Interviewer: A glutamate on a helix sits at the centre of this site, on a DUF7669 domain-containing protein from Clostridium.

The target is: MSKEYNCRIEVREAAIAVITEKGENSFTPTEIIDYLRNKGTIYSESTIRTHIISRCCKNAPANHGSRYEDFERTDTGSYKVLGI

The starting nanobody is: QVQLQESGGGTVQPGGSLKLSCSAAPEYADLINDMGWFRQAPGQEREFVAGIGRSGILTYYADSVKGRFTISRDNAMNAVYLQMNSVKAEDTAVYYCAASRRNLLATTREGYDYWGQGTQVTVSS

A model of the two together, with the target as the first chain:
């Protein structure tokens, strides 16, 4: 799989793990970044953040180049996982 | 239909180690996301042991095996492994490989779609 697709999958899985532990479908980019760093991700903070707020976010601003509908922004800095 | 082949079962002494392997044919790679291991001892329900997400970085374990077992996967080989260390008599069971179309990090039987036939692990002196 491509580097971009692998990052997408890591980010999505981390989000599922984080919301499961919290008991609510809500997360912030910082929570995902912290989780993945603890797991030894090869991706930079900026790459992870861009995936959450733009590439993998269904309702990202139109000029952000969204490719996947994994997340939806629910408030400033807050996101939920879709398709679960 | 997806076929999972387990190997590596056998007899091991208490405190010893054993590694289980499971793989699927390459044509099923797009149908496989989560992979995991369950086990069933005589007279008991099949119980979750360990799971791993498609990324290979997200692993999760039943409390009874945490710190002793390690799950890993090789996506190029469509394979999942269970390294069993510090084994105990209570680990004696048939171990089943499982895989899911979904990437939801499931810990229940209902979360897995495909199953192997099982491999026996026996812990004895």
């Amino acid at each position: 799989m491509s580097k971009e697709y692998n990052c997408r999958i890591e980010v999505r899985e981390a989000a599922i793990a984080v919301i499961t532990e919290k008991g609510e479908n809500s997360f912030t980019p910082t929570e995902i970044i912290d989780y993945l760093r603890n797991k030894g991700t090869i991706y930079s903070e900026s790459t992870i953040r861009t995936h959450i707020i733009s590439r993998c976010c269904k309702n990202a601003p139109a000029n952000h180049g969204s490719r996947y509908e994994d997340f939806e922004r629910t408030d400033t800095g807050s996101y939920k996982v879709l398709g679960i | 239909q997806v076929q999972l082949q387990e190997s590596g079962g056998g007899t091991v002494q208490p405190g010893g180690s054993l590694k289980l392997s499971c793989s699927a044919a390459p044509e099923y790679a797009d149908l496989i996301n989560d992979m995991g291991w369950f086990r069933q001892a005589p007279g008991q329900e099949r119980e979750f042991v360990a799971g791993i997400g498609r990324s290979g970085i997200l692993t999760y374990y039943a409390d009874s095996v945490k710190g002793r077992f390690t799950i890993s996967r090789d996506n190029a080989m469509n394979a999942v492994y269970l390294q069993m260390n510090s084994v105990k008599a209570e680990d004696t069971a048939v171990y089943y490989c499982a895989a899911s179309r979904r990437n939801l990090l499931a810990t229940t039987r209902e979360g897995y779609d495909y199953w192997g036939q099982g491999t026996q692990v026996t812990v004895s002196s």

How do they meet?

Designer: That glutamate, the target's Glu13, takes hydrogen bonds from two nanobody loops: CDR2, which includes positions 53 to 59, and CDR3, which includes 102 to 105. Mutated residues always belong to the nanobody, and the partners they touch to the target. All structures and binding effects here are computed, and only experiments could confirm them.

Interviewer: The first candidate changes glycine 53 to tyrosine and asparagine 103 to glutamine. What happens?

Designer: Gly53 grazes Glu13, while Asn103 hydrogen-bonds to it and makes a backbone hydrogen bond with Arg12. The predicted effect is strongly negative. No reliable binding arrangement emerges, perhaps because larger side chains crowd Glu13.

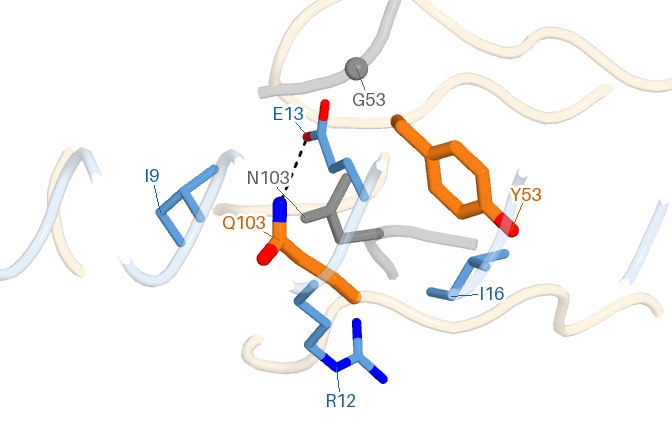
Glycine 53 to tyrosine and asparagine 103 to glutamine, with old side chains gray, new ones orange, and target residues, including Arg12 and Glu13, blue. These views use one predicted model apiece and draw its polar contacts as dashes; the text counts only contacts that most of the models share.

Interviewer: And glycine 53 to glutamine, with serine 55 to methionine?

Designer: Ser55 rests against Glu10 and holds Glu13 through side-chain and backbone hydrogen bonds. Again the predicted effect is strongly negative. The placement is uncertain, and losing serine's hydroxyl may contribute.

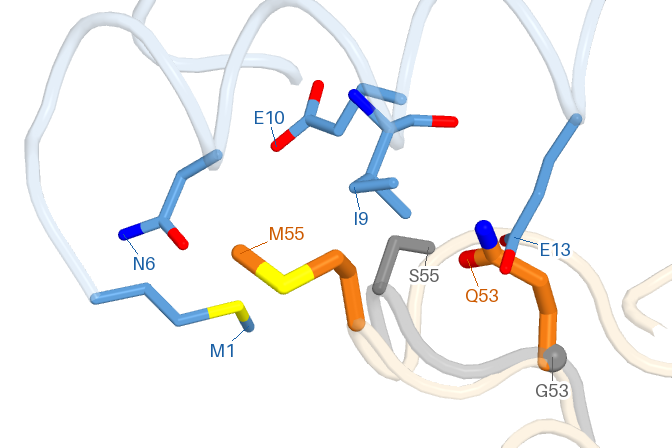
Glycine 53 to glutamine and serine 55 to methionine, overlaid on the earlier pose near target Glu10 and Glu13.

Interviewer: Serine 55 to aspartate, with threonine 59 to asparagine?

Designer: Besides Ser55's bonds, this involves Thr59's faint contact with Lys39. The pair has a large negative predicted effect and no dependable pose. Glu10 and Glu13 plausibly repel aspartate.

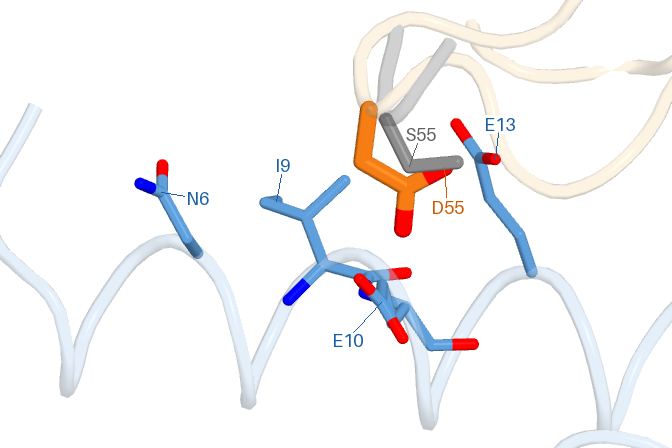
Serine 55 to aspartate, overlaid on the earlier pose near target Glu10 and Glu13.

Interviewer: Serine 55 to valine, with leucine 104 to phenylalanine?

Designer: Ser55 bonds to Glu13, and Leu104 leans on Ile84. The prediction is sharply negative, with the docking unresolved. Valine has no hydroxyl, though phenylalanine's bulk could also matter.

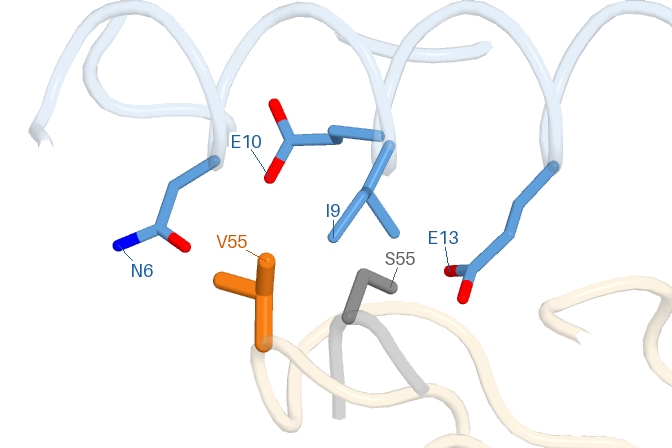
Serine 55 to valine, beside target Glu10 and Glu13.

Interviewer: What about glycine 53 to tyrosine and leucine 104 to valine?

Designer: The originals brush Glu13 and contact Ile84, respectively. The predicted effect is heavily negative. No convincing complex forms, possibly because position 53 lacks room for a ring.

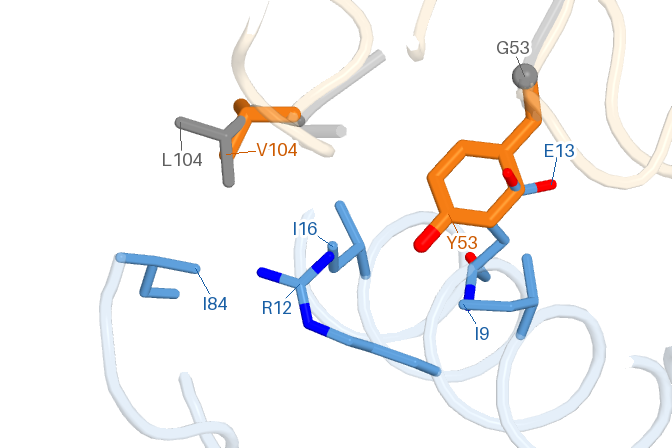
Glycine 53 to tyrosine and leucine 104 to valine, overlaid on the earlier pose near target Glu13 and Ile84.

Interviewer: Asparagine 103 to proline and leucine 104 to proline?

Designer: These neighbours reach Arg12, Glu13 and Ile84. Replacing them has a strongly negative predicted effect, leaving no trustworthy pose. Consecutive prolines restrict the backbone and may distort CDR3.

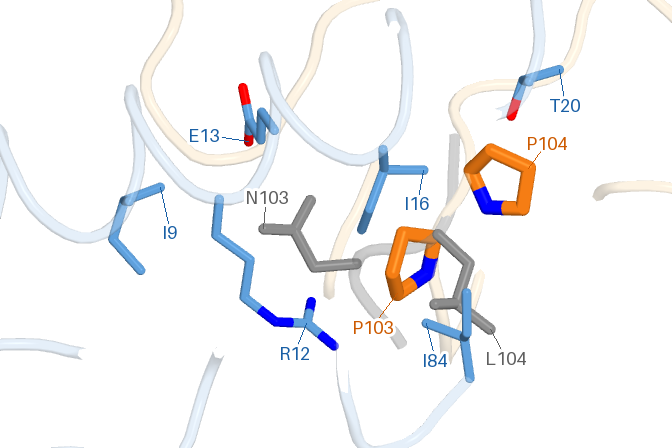
Asparagine 103 and leucine 104 to prolines, near target Arg12, Glu13 and Ile84.

Interviewer: Serine 55 to threonine, with leucine 104 to methionine?

Designer: The old partners are Glu10 and Glu13 for serine, and Ile84 for leucine. The predicted effect is strongly negative, with no settled placement. Threonine keeps a hydroxyl, so its extra methyl may fit poorly, or methionine may be responsible.

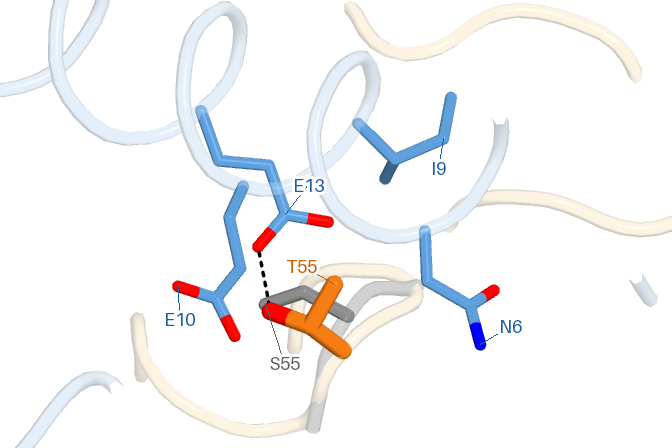
Serine 55 to threonine, beside target Glu10 and Glu13.

Interviewer: Threonine 59 to serine and leucine 104 to threonine?

Designer: Thr59 skims Lys39, and Leu104 meets Ile84. Here the predicted effect is negative. Neither replacement keeps a steady contact, Leu58 leaves Tyr35, and Asn103 and Leu105 stop packing against Glu13. A small polar residue at 104 may support the loop less well.

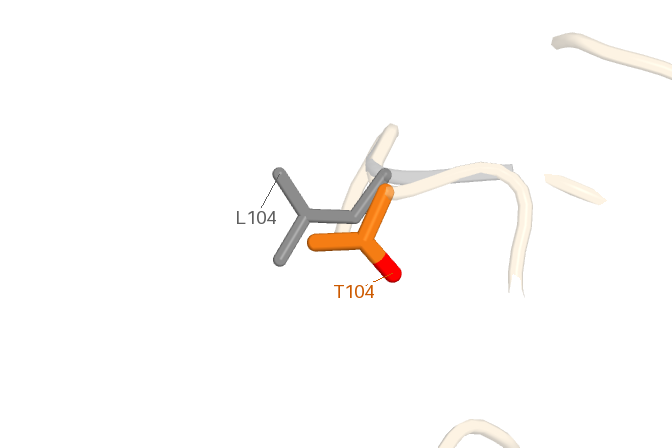
Leucine 104 to threonine, with the old binder overlaid on the new pose and no target residue close enough to draw.

Interviewer: Arginine 54 to threonine, with asparagine 103 to glutamine?

Designer: Arg54 lies against Met1 and Ile9, with a backbone hydrogen bond to Glu13, which Asn103 also holds. The prediction is strongly negative. Without a credible pose, I cannot say which change matters.

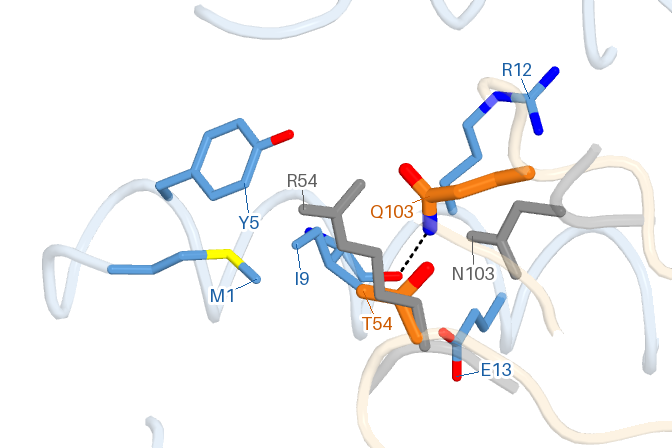
Arginine 54 to threonine and asparagine 103 to glutamine, near target Met1, Ile9 and Glu13.

Interviewer: Leucine 58 to isoleucine and arginine 102 to glutamate?

Designer: Leu58 touches Glu13 and Tyr35, while Arg102 has no steady partner. The predicted effect is about neutral, so the starting design remains the running best. Ile58 keeps only Glu13, and Glu102 stays unengaged. Leu104 gains Ile16, perhaps offsetting Asn103's lost contacts with Arg12 and Glu13.

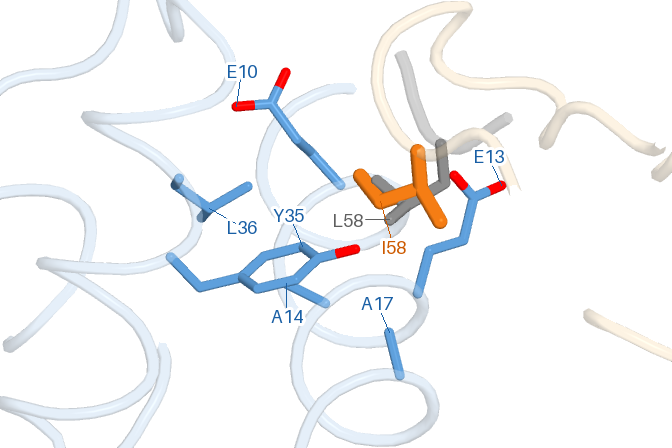
Leucine 58 to isoleucine, near target Glu13 and Tyr35.

Interviewer: Serine 55 to tyrosine and isoleucine 57 to glutamine?

Designer: Both originals touch Glu10, and Ile57 also reaches Lys39 and Thr41. A large negative effect is predicted, with no clear docking. Tyrosine may be too big, and glutamine may sacrifice nonpolar packing.

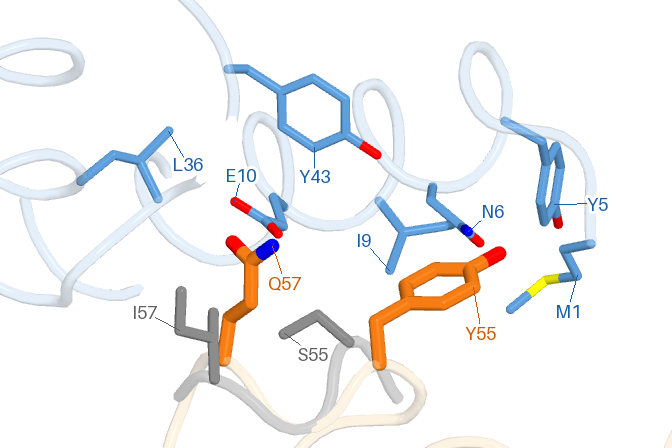
Serine 55 to tyrosine and isoleucine 57 to glutamine, overlaid on the earlier pose near target Ile9 and Glu10.

Interviewer: Leucine 104 to isoleucine and leucine 105 to tyrosine?

Designer: Leu104 contacts Ile84, and Leu105 covers Glu13, Ile16 and Ala17. The predicted effect is positive, making this the running best. Ile104 has no steady partner, but Tyr105 hydrogen-bonds to Arg12 and rests on Glu13 and Ile16. The pose shifts: Ser55 gains Ile9 and Ile57 gains a backbone hydrogen bond to Glu13, while Asn103 loses Glu13 and Leu58 loses Tyr35. The gains may outweigh the losses.

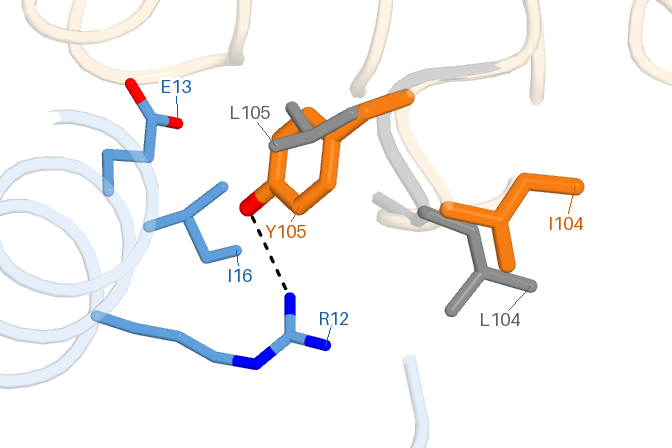
Leucine 104 to isoleucine and leucine 105 to tyrosine, with the old binder overlaid on the new pose near target Arg12, Glu13 and Ile16.

Interviewer: From there, glycine 53 to aspartate and tyrosine 105 to serine?

Designer: Gly53 grazes Glu13, and Tyr105 holds Arg12, Glu13 and Ile16. The predicted effect is strongly negative, and the pose is undetermined. Aspartate may crowd or repel Glu13, while serine offers little packing surface.

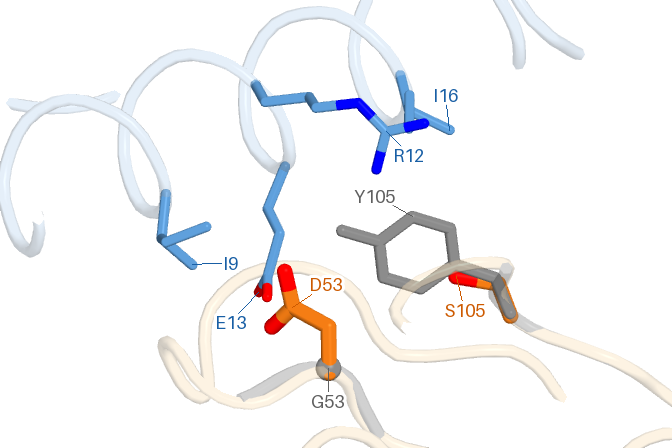
Glycine 53 to aspartate and tyrosine 105 to serine, overlaid on the earlier pose near target Arg12 and Glu13.

Interviewer: Leucine 58 to isoleucine, with tyrosine 105 back to leucine?

Designer: In the shifted pose both touch Glu13 and Ile16, with Leu58 adding Ala17 and a backbone hydrogen bond to Glu13. The prediction is positive, and both mutations join Ile104 in the running best. The pose moves again: Ile58 touches only Glu13, and Leu105 covers Glu13, Ile16 and Ala17. Ser55 and Ile57 lose their recent gains, but Asn103 recovers its bond to Glu13, which may explain the improvement.

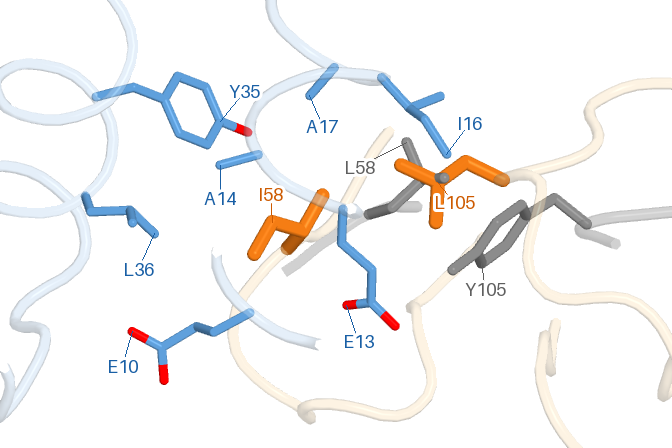
Leucine 58 to isoleucine and tyrosine 105 to leucine, near target Glu13, Ile16 and Ala17.

Interviewer: Threonine 59 to leucine and asparagine 103 to glutamine?

Designer: Thr59 brushes Lys39, and Asn103 bonds with Arg12 and Glu13. The predicted effect comes out negative. Leu59 finds no steady partner, yet Gln103 keeps those bonds and adds others to Arg12 and Ile9's backbone. The contacts don't explain the decline.

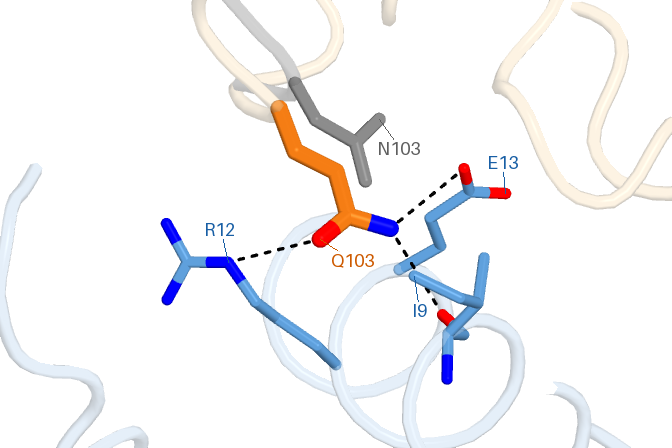
Asparagine 103 to glutamine, beside target Ile9, Arg12 and Glu13.

Interviewer: Glycine 53 to lysine and isoleucine 58 to tryptophan?

Designer: Both originals touch Glu13, glycine only faintly. The predicted effect is strongly negative, without a reliable complex. Lysine's charge complements glutamate, so bulk at either position seems the likelier problem.

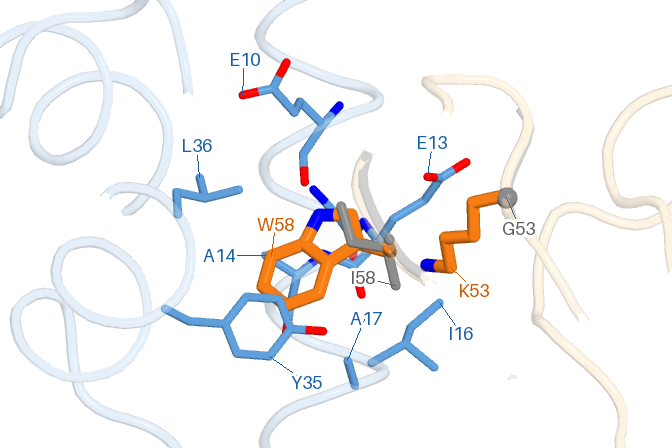
Glycine 53 to lysine and isoleucine 58 to tryptophan, overlaid on the earlier pose near target Glu13 and Tyr35.

Interviewer: Serine 55 to glycine and leucine 105 to tyrosine?

Designer: Ser55 bonds to Glu13, and Leu105 spans Glu13, Ile16 and Ala17. This prediction is sharply negative, with no assured placement. Tyr105 is tolerated in an earlier candidate, so suspicion falls on losing serine, though the backgrounds differ.

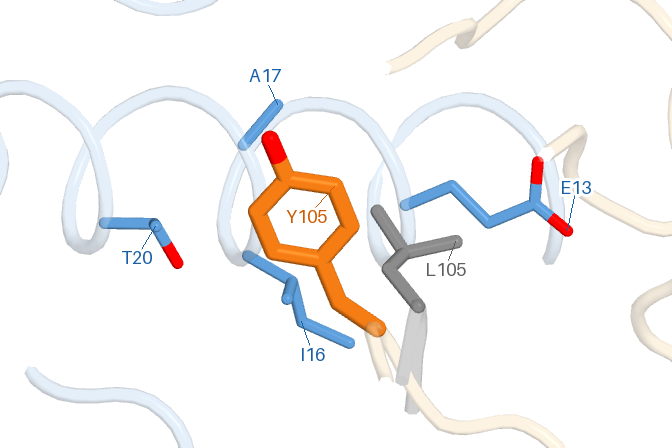
Leucine 105 to tyrosine, overlaid on the earlier pose near target Glu13, Ile16 and Ala17.

Interviewer: Isoleucine 58 to valine and isoleucine 104 to leucine?

Designer: Ile58 touches Glu13, while Ile104 only skims Arg12, Ile16, Gly83 and Ile84. The predicted effect is positive, giving a new running best. Val58 fits against Glu13, Ala14 and Tyr35, Leu104 regains Ile84, and Thr59 hydrogen-bonds to Lys39. These gains probably outweigh Leu105 losing Ala17 and the nanobody's Asp34, in CDR1, approaching the like-charged Glu13.

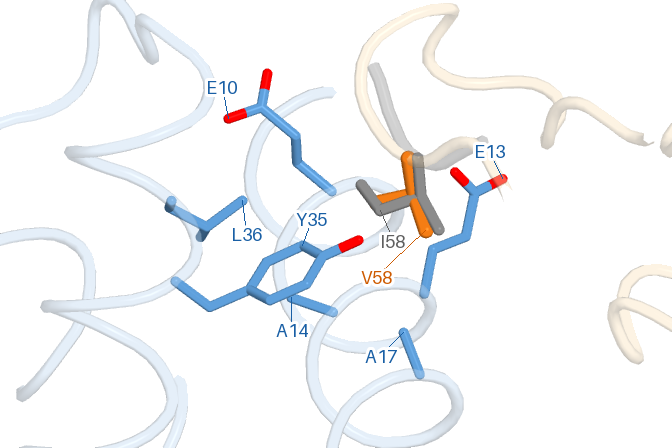
Isoleucine 58 to valine, near target Glu13, Ala14 and Tyr35.

Interviewer: Which design is best overall?

Designer: That one, with this sequence: QVQLQESGGGTVQPGGSLKLSCSAAPEYADLINDMGWFRQAPGQEREFVAGIGRSGIVTYYADSVKGRFTISRDNAMNAVYLQMNSVKAEDTAVYYCAASRRNLLATTREGYDYWGQGTQVTVSS

Its modelled interface is confident, and its predicted effect relative to the start is strongly positive. Positions 104 and 105 are both leucine again, so the entire gain belongs to leucine 58 to valine.

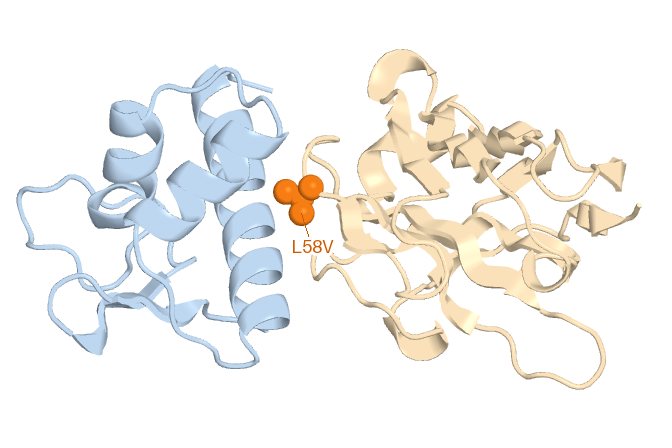
The whole final complex, with the target pale blue, the binder pale orange, and leucine 58 to valine shown as orange spheres.

Interviewer: So what does this target want from a binder?

Designer: The predictions favor hydrogen bonds around the target's Glu13, from the nanobody's Ser55, Asn103 and the backbone at Arg54. Around those they favor aliphatic packing: Ile57 against Glu10 and Lys39, a compact Val58 against Ala14 and Tyr35, Leu104 against Ile84, and Leu105 against Ile16. Thr59 adds a polar link to Lys39.

They disfavor any side chain at 53, any tested replacement for Ser55, glutamine at 103, and prolines at 103 and 104. Those warnings all come from paired mutations, so individual blame is inferred. Around this glutamate, the predictions favor a close fit over added bulk or extra hydrogen bonds.